Designing a minibinder against MshE

The site considered here, on the MSHA biogenesis protein MshE of Gammaproteobacteria, posed a problem of mixed chemistry. Nonpolar side chains from helices and strands lay among charged and polar ones, so a binder had to shield hydrocarbon from water without burying polar groups that lacked partners. The candidate was a helical minibinder of 94 residues. All structures and binding effects described here were inferred by computation, and none was measured.

Target sequence: MKASDIHIEPDDTVVRIRQRVDGVLQEHVMKEKRITSALVLRLKLMSGLDISEKRIPQDGRFSVRVANHDIDIRLSTLPTQFGESVVMRLLDQSAAAIVLTTRACLKKCLLVSAI

Starting binder: SPSVAERMSDFAEPFLESLPGAILYYLAYQGLYSEENGVDPDEFEIEVDEDEIEELKEEIESPADLADQLEDADPKEANKIFQGALAKRIEELQ

Modelled complex:
Amino acid sequence: MKASDIHIEPDDTVVRIRQRVDGVLQEHVMKEKRITSALVLRLKLMSGLDISEKRIPQDGRFSVRVANHDIDIRLSTLPTQFGESVVMRLLDQSAAAIVLTTRACLKKCLLVSAI
Amino acid sequence: SPSVAERMSDFAEPFLESLPGAILYYLAYQGLYSEENGVDPDEFEIEVDEDEIEELKEEIESPADLADQLEDADPKEANKIFQGALAKRIEELQ
Repeated sequence: MKASDIHIEPDDTVVRIRQRVDGVLQEHVMKEKRITSALVLRLKLMSGLDISEKRIPQDGRFSVRVANHDIDIRLSTLPTQFGESVVMRLLDQSAAAIVLTTRACLKKCLLVSAI
Repeated sequence: SPSVAERMSDFAEPFLESLPGAILYYLAYQGLYSEENGVDPDEFEIEVDEDEIEELKEEIESPADLADQLEDADPKEANKIFQGALAKRIEELQ
């Protein structure tokens, strides 16, 4: 598993999610925009972004542990006429680390060097 | 009314074909579940030991199995189910 780029782009009635995984581009159309708006809200919460601010671009990052992989996620939000667009980059940090939690550890890493 | 698992089941197959897609699916599940049920999304964040992941990995053979197992799962059990599904997907990519 390597670095991946993901674009969440709301449109008038649907949301388009494009992802590039190991150079292969895929597109998915989400017809229920509420599922995607819940996703964007969750991403902003995990990144420590301002969830009430939807009119300016924001940048954030967080990590998740998936099985024995630590995935670094960096995201940028961009306001559009149909909602917030999100661009994400996921990077597998398979290096060994003392990491016991996901979101709490990310906050501590930003303020105190802890894992 | 339909559960979060039921509402998201139609999206499981395309997203679970890759690890990044599976992570997005899981995070979307967390967001929607938390909104719909008024729970703290931090309740999804538990550690699952590797032996338990191996057992769960063998129980999930398809996206439909995932939806069935999530139907009545609370956040802690859902996290375990997703960790098993994600571990299986990682193995298949290697």

In the starting model, helix 2 of the binder laid I23, L24, L27, A28 and L32 across the nonpolar surface. Binder F11 and F15 shared target M30, while L86 and I90 of binder helix 5 met target V66 and H69. Among the polar contacts, binder E36 paired with target R34, and binder Q30 and E45 engaged target R42. Each mutant was made from, and compared with, the best design so far, called the parent.

(1) The G31P mutant was compared with the parent, and its predicted binding was judged far worse. Binder G31, in helix 2, had grazed target A38 and R42, whereas the proline grazed only R42. The binder shifted, and although its F15 and L19 gained nonpolar contacts, its F11 left target I35 and its E36 lost the salt bridge to target R34. Proline lacks the amide hydrogen needed for a helical hydrogen bond, and its ring takes up room, so it probably distorted the main binding helix. The starting design remained the parent.

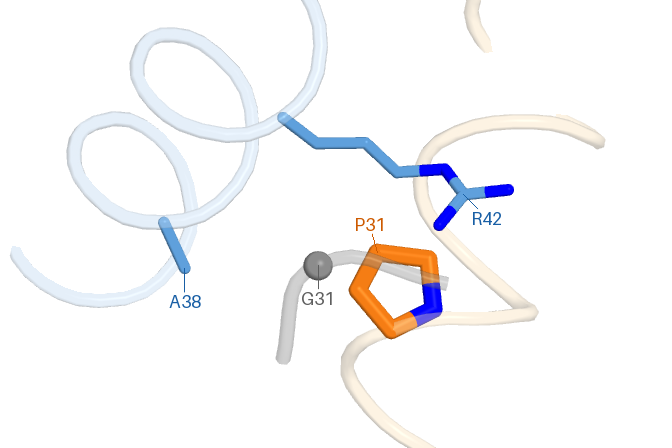
G31P is shown with target A38 and R42, the old side chain in gray, the new one in orange and the target residues in blue. Dashes in these pictures mark polar contacts in a single prediction; the discussion ignores those that don't recur across predictions.

(2) Against the parent, A87L likely tied on predicted binding. In binder helix 5, alanine had only brushed target A67, and leucine rested against it. Binder I23, L24 and L27 also gained contacts, with target I73, I8 and R42 respectively. The added packing brought no evident benefit, perhaps because a loop alanine offers little surface to bury. The mutation was not kept.

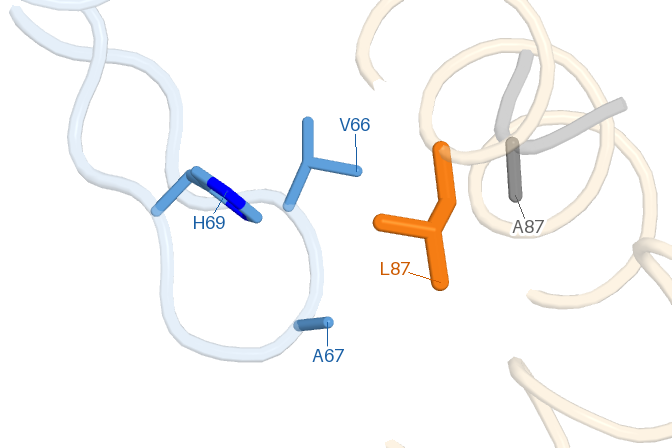
A87L is shown with target V66, A67 and H69.

(3) The F11R, E36R, E47Q mutant looked like a step backward in the model. In binder helix 1, arginine kept the phenylalanine's contact with target M30 but lost target I35. In helix 2, reversing the charge of binder E36 removed its salt bridge to target R34. Binder loop position 47 had no lasting contact before or after. Placing a positive charge near a target arginine was a plausible cause of the decline, but E36R was never tested alone. The parent was retained.

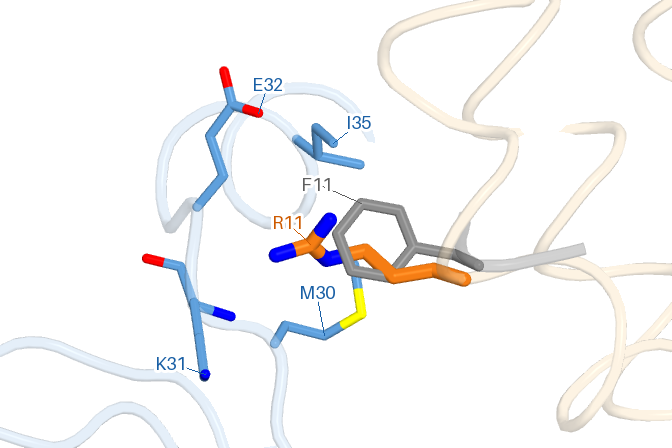
F11R is shown with target M30, K31, E32 and I35.

(4) For E47K, computed binding to the target was about steady. Neither glutamate nor lysine at this binder loop position made a persistent contact with the target, which probably explained why even a charge reversal mattered so little. The parent was unchanged.

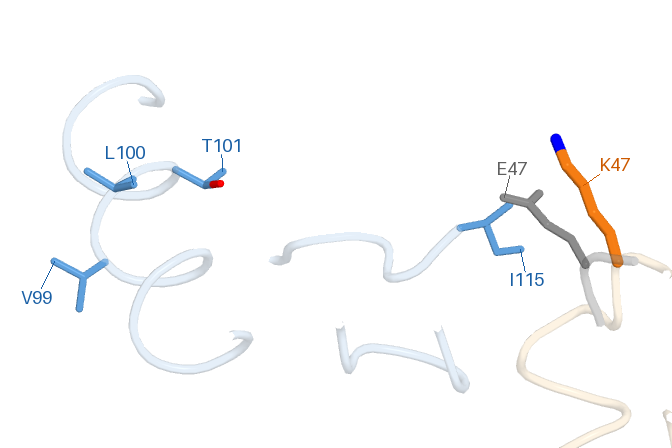
E47K is shown with target V99, L100, T101 and I115.

(5) When P41L was assessed against the parent, its modelled binding was judged worse. The proline, in a binder loop, had lain against target R42, which the leucine hardly reached. New contacts from binder L19, I23 and L27 did not compensate. Because proline restricts the backbone, it may have held this parent's loop in a useful shape. The proline stayed.

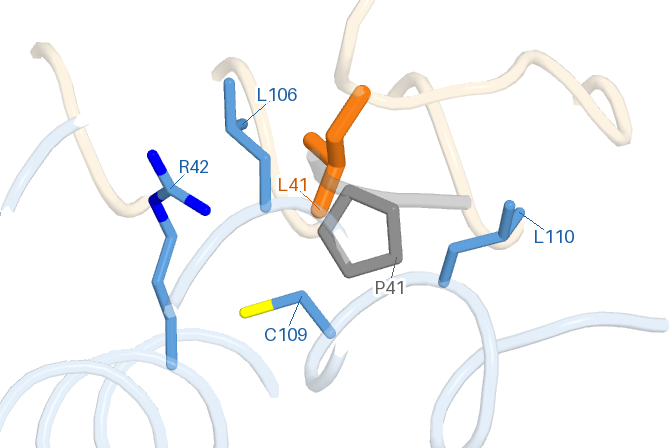
P41L is shown with target R42, L106, C109 and L110.

(6) Against the parent, F15E likely lost on predicted binding. From the loop before binder helix 2, phenylalanine had covered I17, H28 and M30 on the target's strands. Glutamate only skimmed target I17, Q19 and H28. The binder moved, gaining a backbone hydrogen bond from its D10 to target H28 and a contact from its L19 to target I71. A carboxylate is costly to strip of water, and it was presumably a poor substitute for a ring on this largely nonpolar patch. The mutation was discarded.

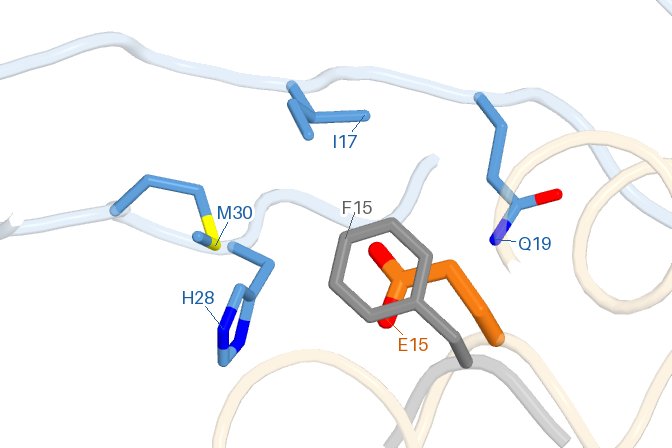
F15E is shown with target I17, Q19, H28 and M30.

(7) The E50F mutant looked like a setback for predicted binding. Glutamate in binder helix 3 had made glancing contact with target N68, and phenylalanine found no stable partner. The binder changed position, and target R42 lost both its packing with binder P41 and its salt bridge with binder E45. The cost may therefore have been indirect, with the new ring offering nothing in return. The parent stood.

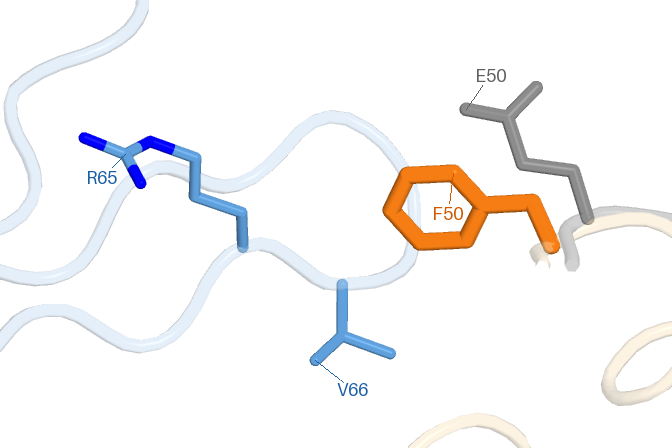
E50F is shown with target R65 and V66, with the old binder laid onto the new pose.

(8) For L27A, Q30H and P41A together, computed binding was lower. In binder helix 2, L27 had contacted target M46 and F62, while alanine met target L43 instead. Histidine at binder position 30 lost the glutamine's hydrogen bond to target R42, and alanine at loop position 41 scarcely reached that arginine. The binder shifted, adding nonpolar contacts through its L19 and I23 but losing the salt bridges to target R34 and R42. The weakened hold on R42 offered one explanation, though the three mutations could not be separated. This mutant was set aside.

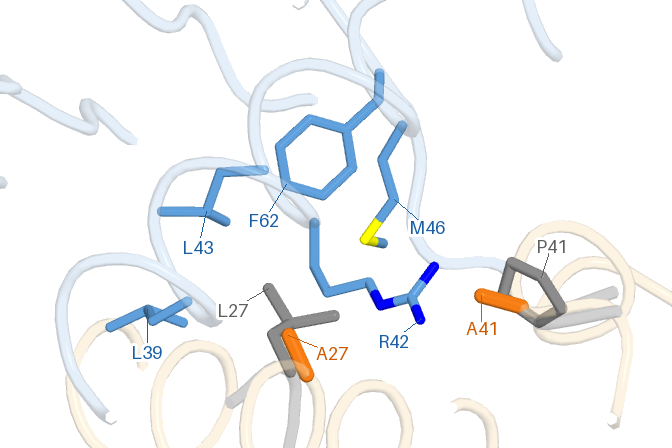
L27A and P41A are shown with target L39, R42, L43, M46 and F62.

(9) The F11E mutant was compared with the parent, and its predicted binding was judged roughly equivalent. Glutamate in binder helix 1 kept the contact with target M30 and gave up target I35, just as arginine had in mutant 3. The ring thus seemed dispensable. Together with the tolerance at binder position 47, this pointed toward E36R as the liability in mutant 3, without proving it. The parent kept F11.

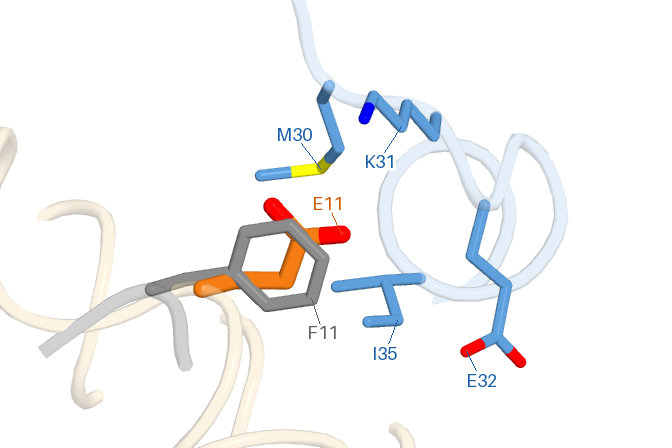
F11E is shown with target M30, K31, E32 and I35.

(10) Against the parent, the combination of L19S, P41T and Q94F likely lost on modelled binding. Binder position 19, in helix 2, had no lasting contact as either leucine or serine. Threonine at loop position 41 still lay against target R42, and phenylalanine at the binder's C terminus settled on target H69, which glutamine had only grazed. These contacts did not explain the loss. None of the three mutations was carried forward.

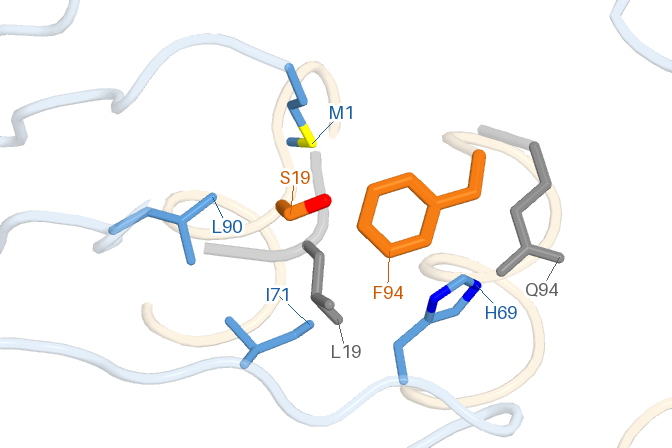
Q94F and L19S are shown with target M1, H69, I71 and L90, with the old binder laid onto the new pose.

(11) The L86I mutant looked like an improvement in predicted binding. Leucine in binder helix 5 had contacted target V66, and isoleucine reached both V66 and A67. Elsewhere, binder E36 gained packing against target R34, while binder F11 lost target I35. Leucine and isoleucine have the same size but branch at different carbons, so the gain probably came from a better match of shape to this small nonpolar patch. The L86I mutant became the parent.

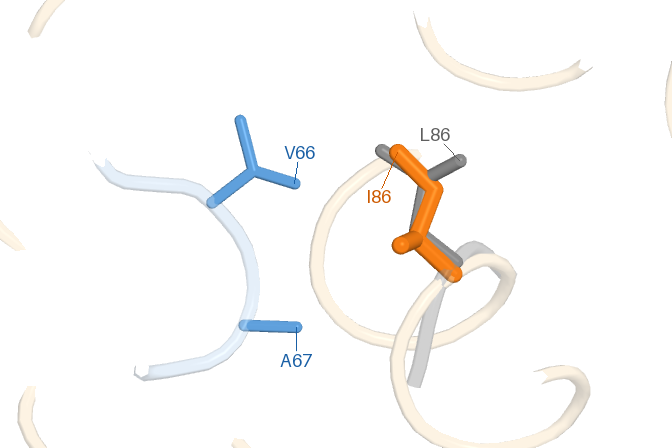
L86I is shown with target V66 and A67.

(12) For P41F, computed binding was lower than that of the new parent. The phenylalanine in the binder loop kept proline's contact with target R42 and added target L45. Binder F11 regained target I35, and binder L27 gained target R42. The contacts alone did not account for the decline, although a loss of loop rigidity in this parent would fit both this result and P41L. The parent was retained.

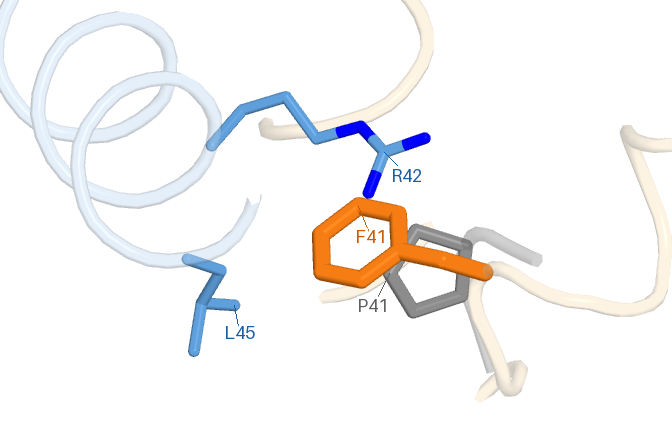
P41F is shown with target R42 and L45.

(13) When A28V was assessed against the parent, its predicted binding was judged far worse. Alanine in binder helix 2 had sat against target L39. Valine touched both L39 and I35 of the target, while binder M8 lost its own contact with I35. Valine is bulkier than alanine and less suited to a helix, so it probably crowded a place where a methyl group already fitted. The alanine stayed.

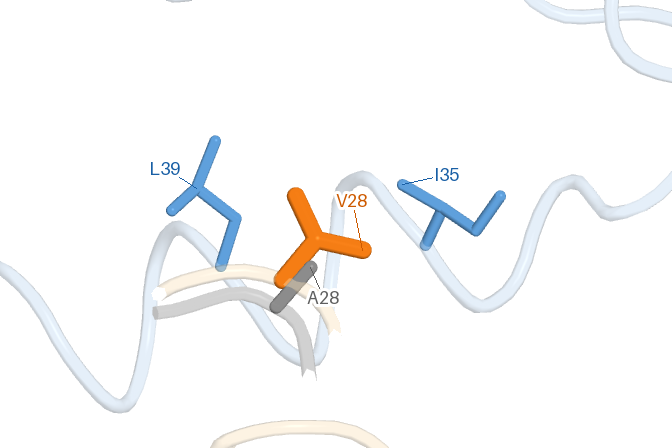
A28V is shown with target I35 and L39.

(14) Against the parent, P14S likely tied on computed binding. Serine in this binder loop rested on target H28 as proline had, although the neighboring binder F15 lost its contact with target I17. The proline ring was apparently not essential here. The mutation was not adopted.

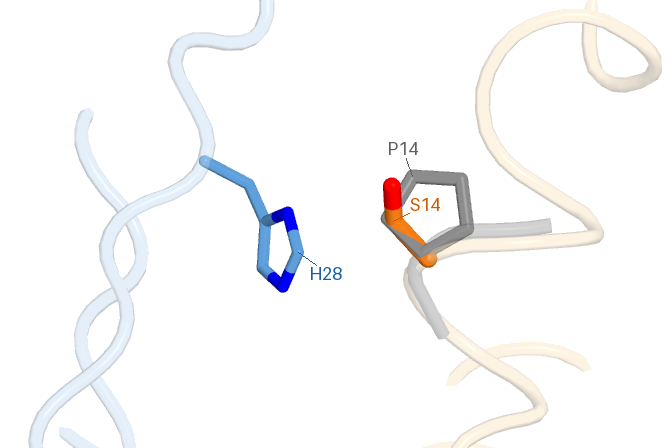
P14S is shown with target H28.

(15) The A12P, F15L, Q83D mutant looked like a step backward in the model. Binder A12, in helix 1, had made no lasting contact, but proline there met target I17, H28 and M30, the patch formerly covered by binder F15. Leucine at position 15 kept target I17 and H28 and exchanged M30 for Q19. In binder helix 5, D83 preserved the hydrogen bond to the backbone of target A67 and added packing against V66 and A67. Binder D10 gained contacts with target M30 and K31, while binder F11, P20 and E36 each lost one. The rearrangement around helix 1 may have been costly, but no single mutation could be blamed. The L86I design remained the parent.

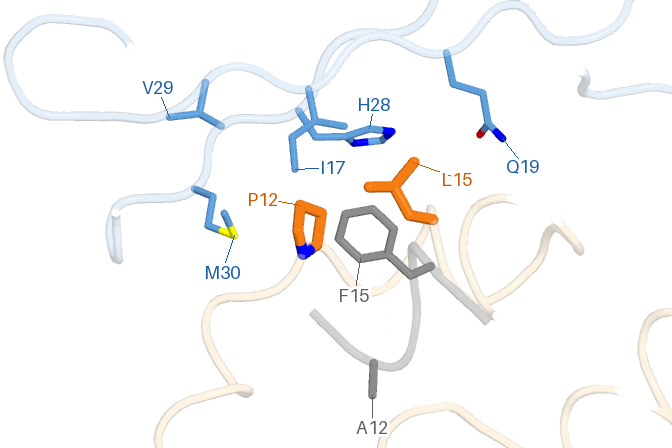
F15L and A12P are shown with target I17, Q19, H28, V29 and M30.

(16) For L27A, P41F and L93E together, predicted binding was higher. In binder helix 2, alanine again traded target M46 and F62 for L43. Phenylalanine in the binder loop covered target L45 as well as R42. In binder helix 5, where L93 had had no stable partner, glutamate lay against the oppositely charged target K2. The binder shifted, bringing its L19 onto target L90 and its P20 onto target A3 and I6, while giving up packing by its M8 and E36 and the salt bridge from its E45.

P41F had fared worse alone, as had L27A in other company, and L93E was never isolated. The smaller residue at position 27 may have permitted a pose that suited the larger one at 41, but the credit belonged to the set. All three mutations joined L86I in the new parent.

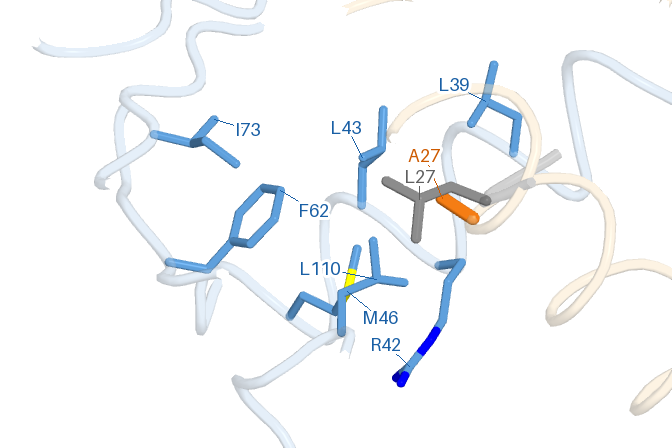
L27A is shown with target L39, R42, L43, M46, F62, I73 and L110.

(17) A87L was made again and compared with this parent, and its predicted binding was judged far worse. Alanine in binder helix 5 had brushed target V66, and leucine made only marginal contact with target V66 and H69. The binder moved, gaining a salt bridge from its E35 to target R34 and packing from its Q83 against target V66. However, binder L32 left target I35, and binder F41 lost both target R42 and L45. Since the same mutation had been neutral in mutant 2, the newer pose apparently tolerated less bulk here. The mutation was rejected.

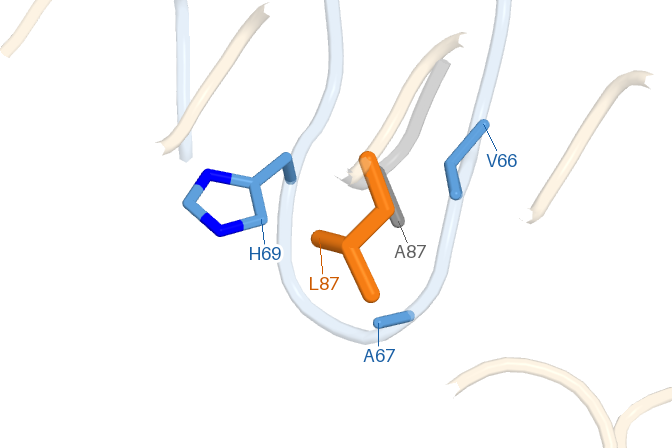
A87L is shown with target V66, A67 and H69.

The best design overall was mutant 16, carrying L27A, P41F, L86I and L93E. Its predicted binding was far better than that of the starting design, and its interface was modelled with confidence.

Final binder: SPSVAERMSDFAEPFLESLPGAILYYAAYQGLYSEENGVDFDEFEIEVDEDEIEELKEEIESPADLADQLEDADPKEANKIFQGAIAKRIEEEQ

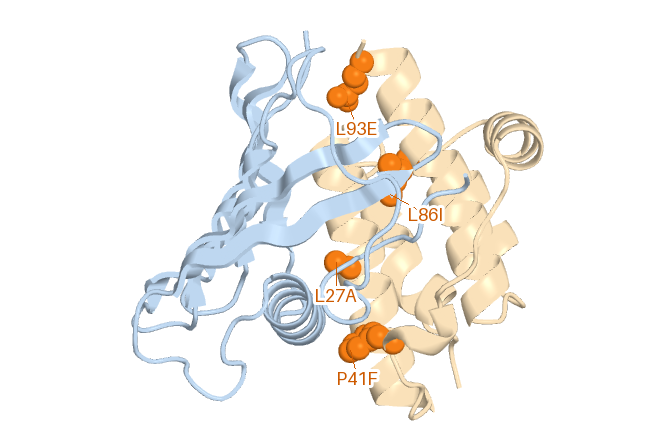
The final complex is shown with the target in pale blue, the binder in pale orange and the side chains that differ from the start as orange spheres.

For this target, the predictions favored a nonpolar face on binder helix 2, with L19, P20, I23 and L24 covering a surface that included target I6, L39, F62, I71, M88 and L90. Further along that helix they favored small residues, alanine at 28 and glycine at 31. On the flanks, they preferred phenylalanine at binder position 15 against target I17 and M30, and isoleucine at 86 against target V66. The final model also held hydrogen bonds from binder S18, Q30 and E50 to target Q19, R42 and N68. At binder position 41, proline was preferred except when phenylalanine came together with A27 and E93, whereas positions 11, 14 and 47 tolerated the single mutations tried.

The predictions argued against proline at binder position 31, valine at 28, a negative charge at 15, phenylalanine at 50 and, less certainly, a positive charge at 36. In the final pose they also disfavored leucine at 87. Overall, they favored side chains that fitted the pose at hand over those that merely added contacts.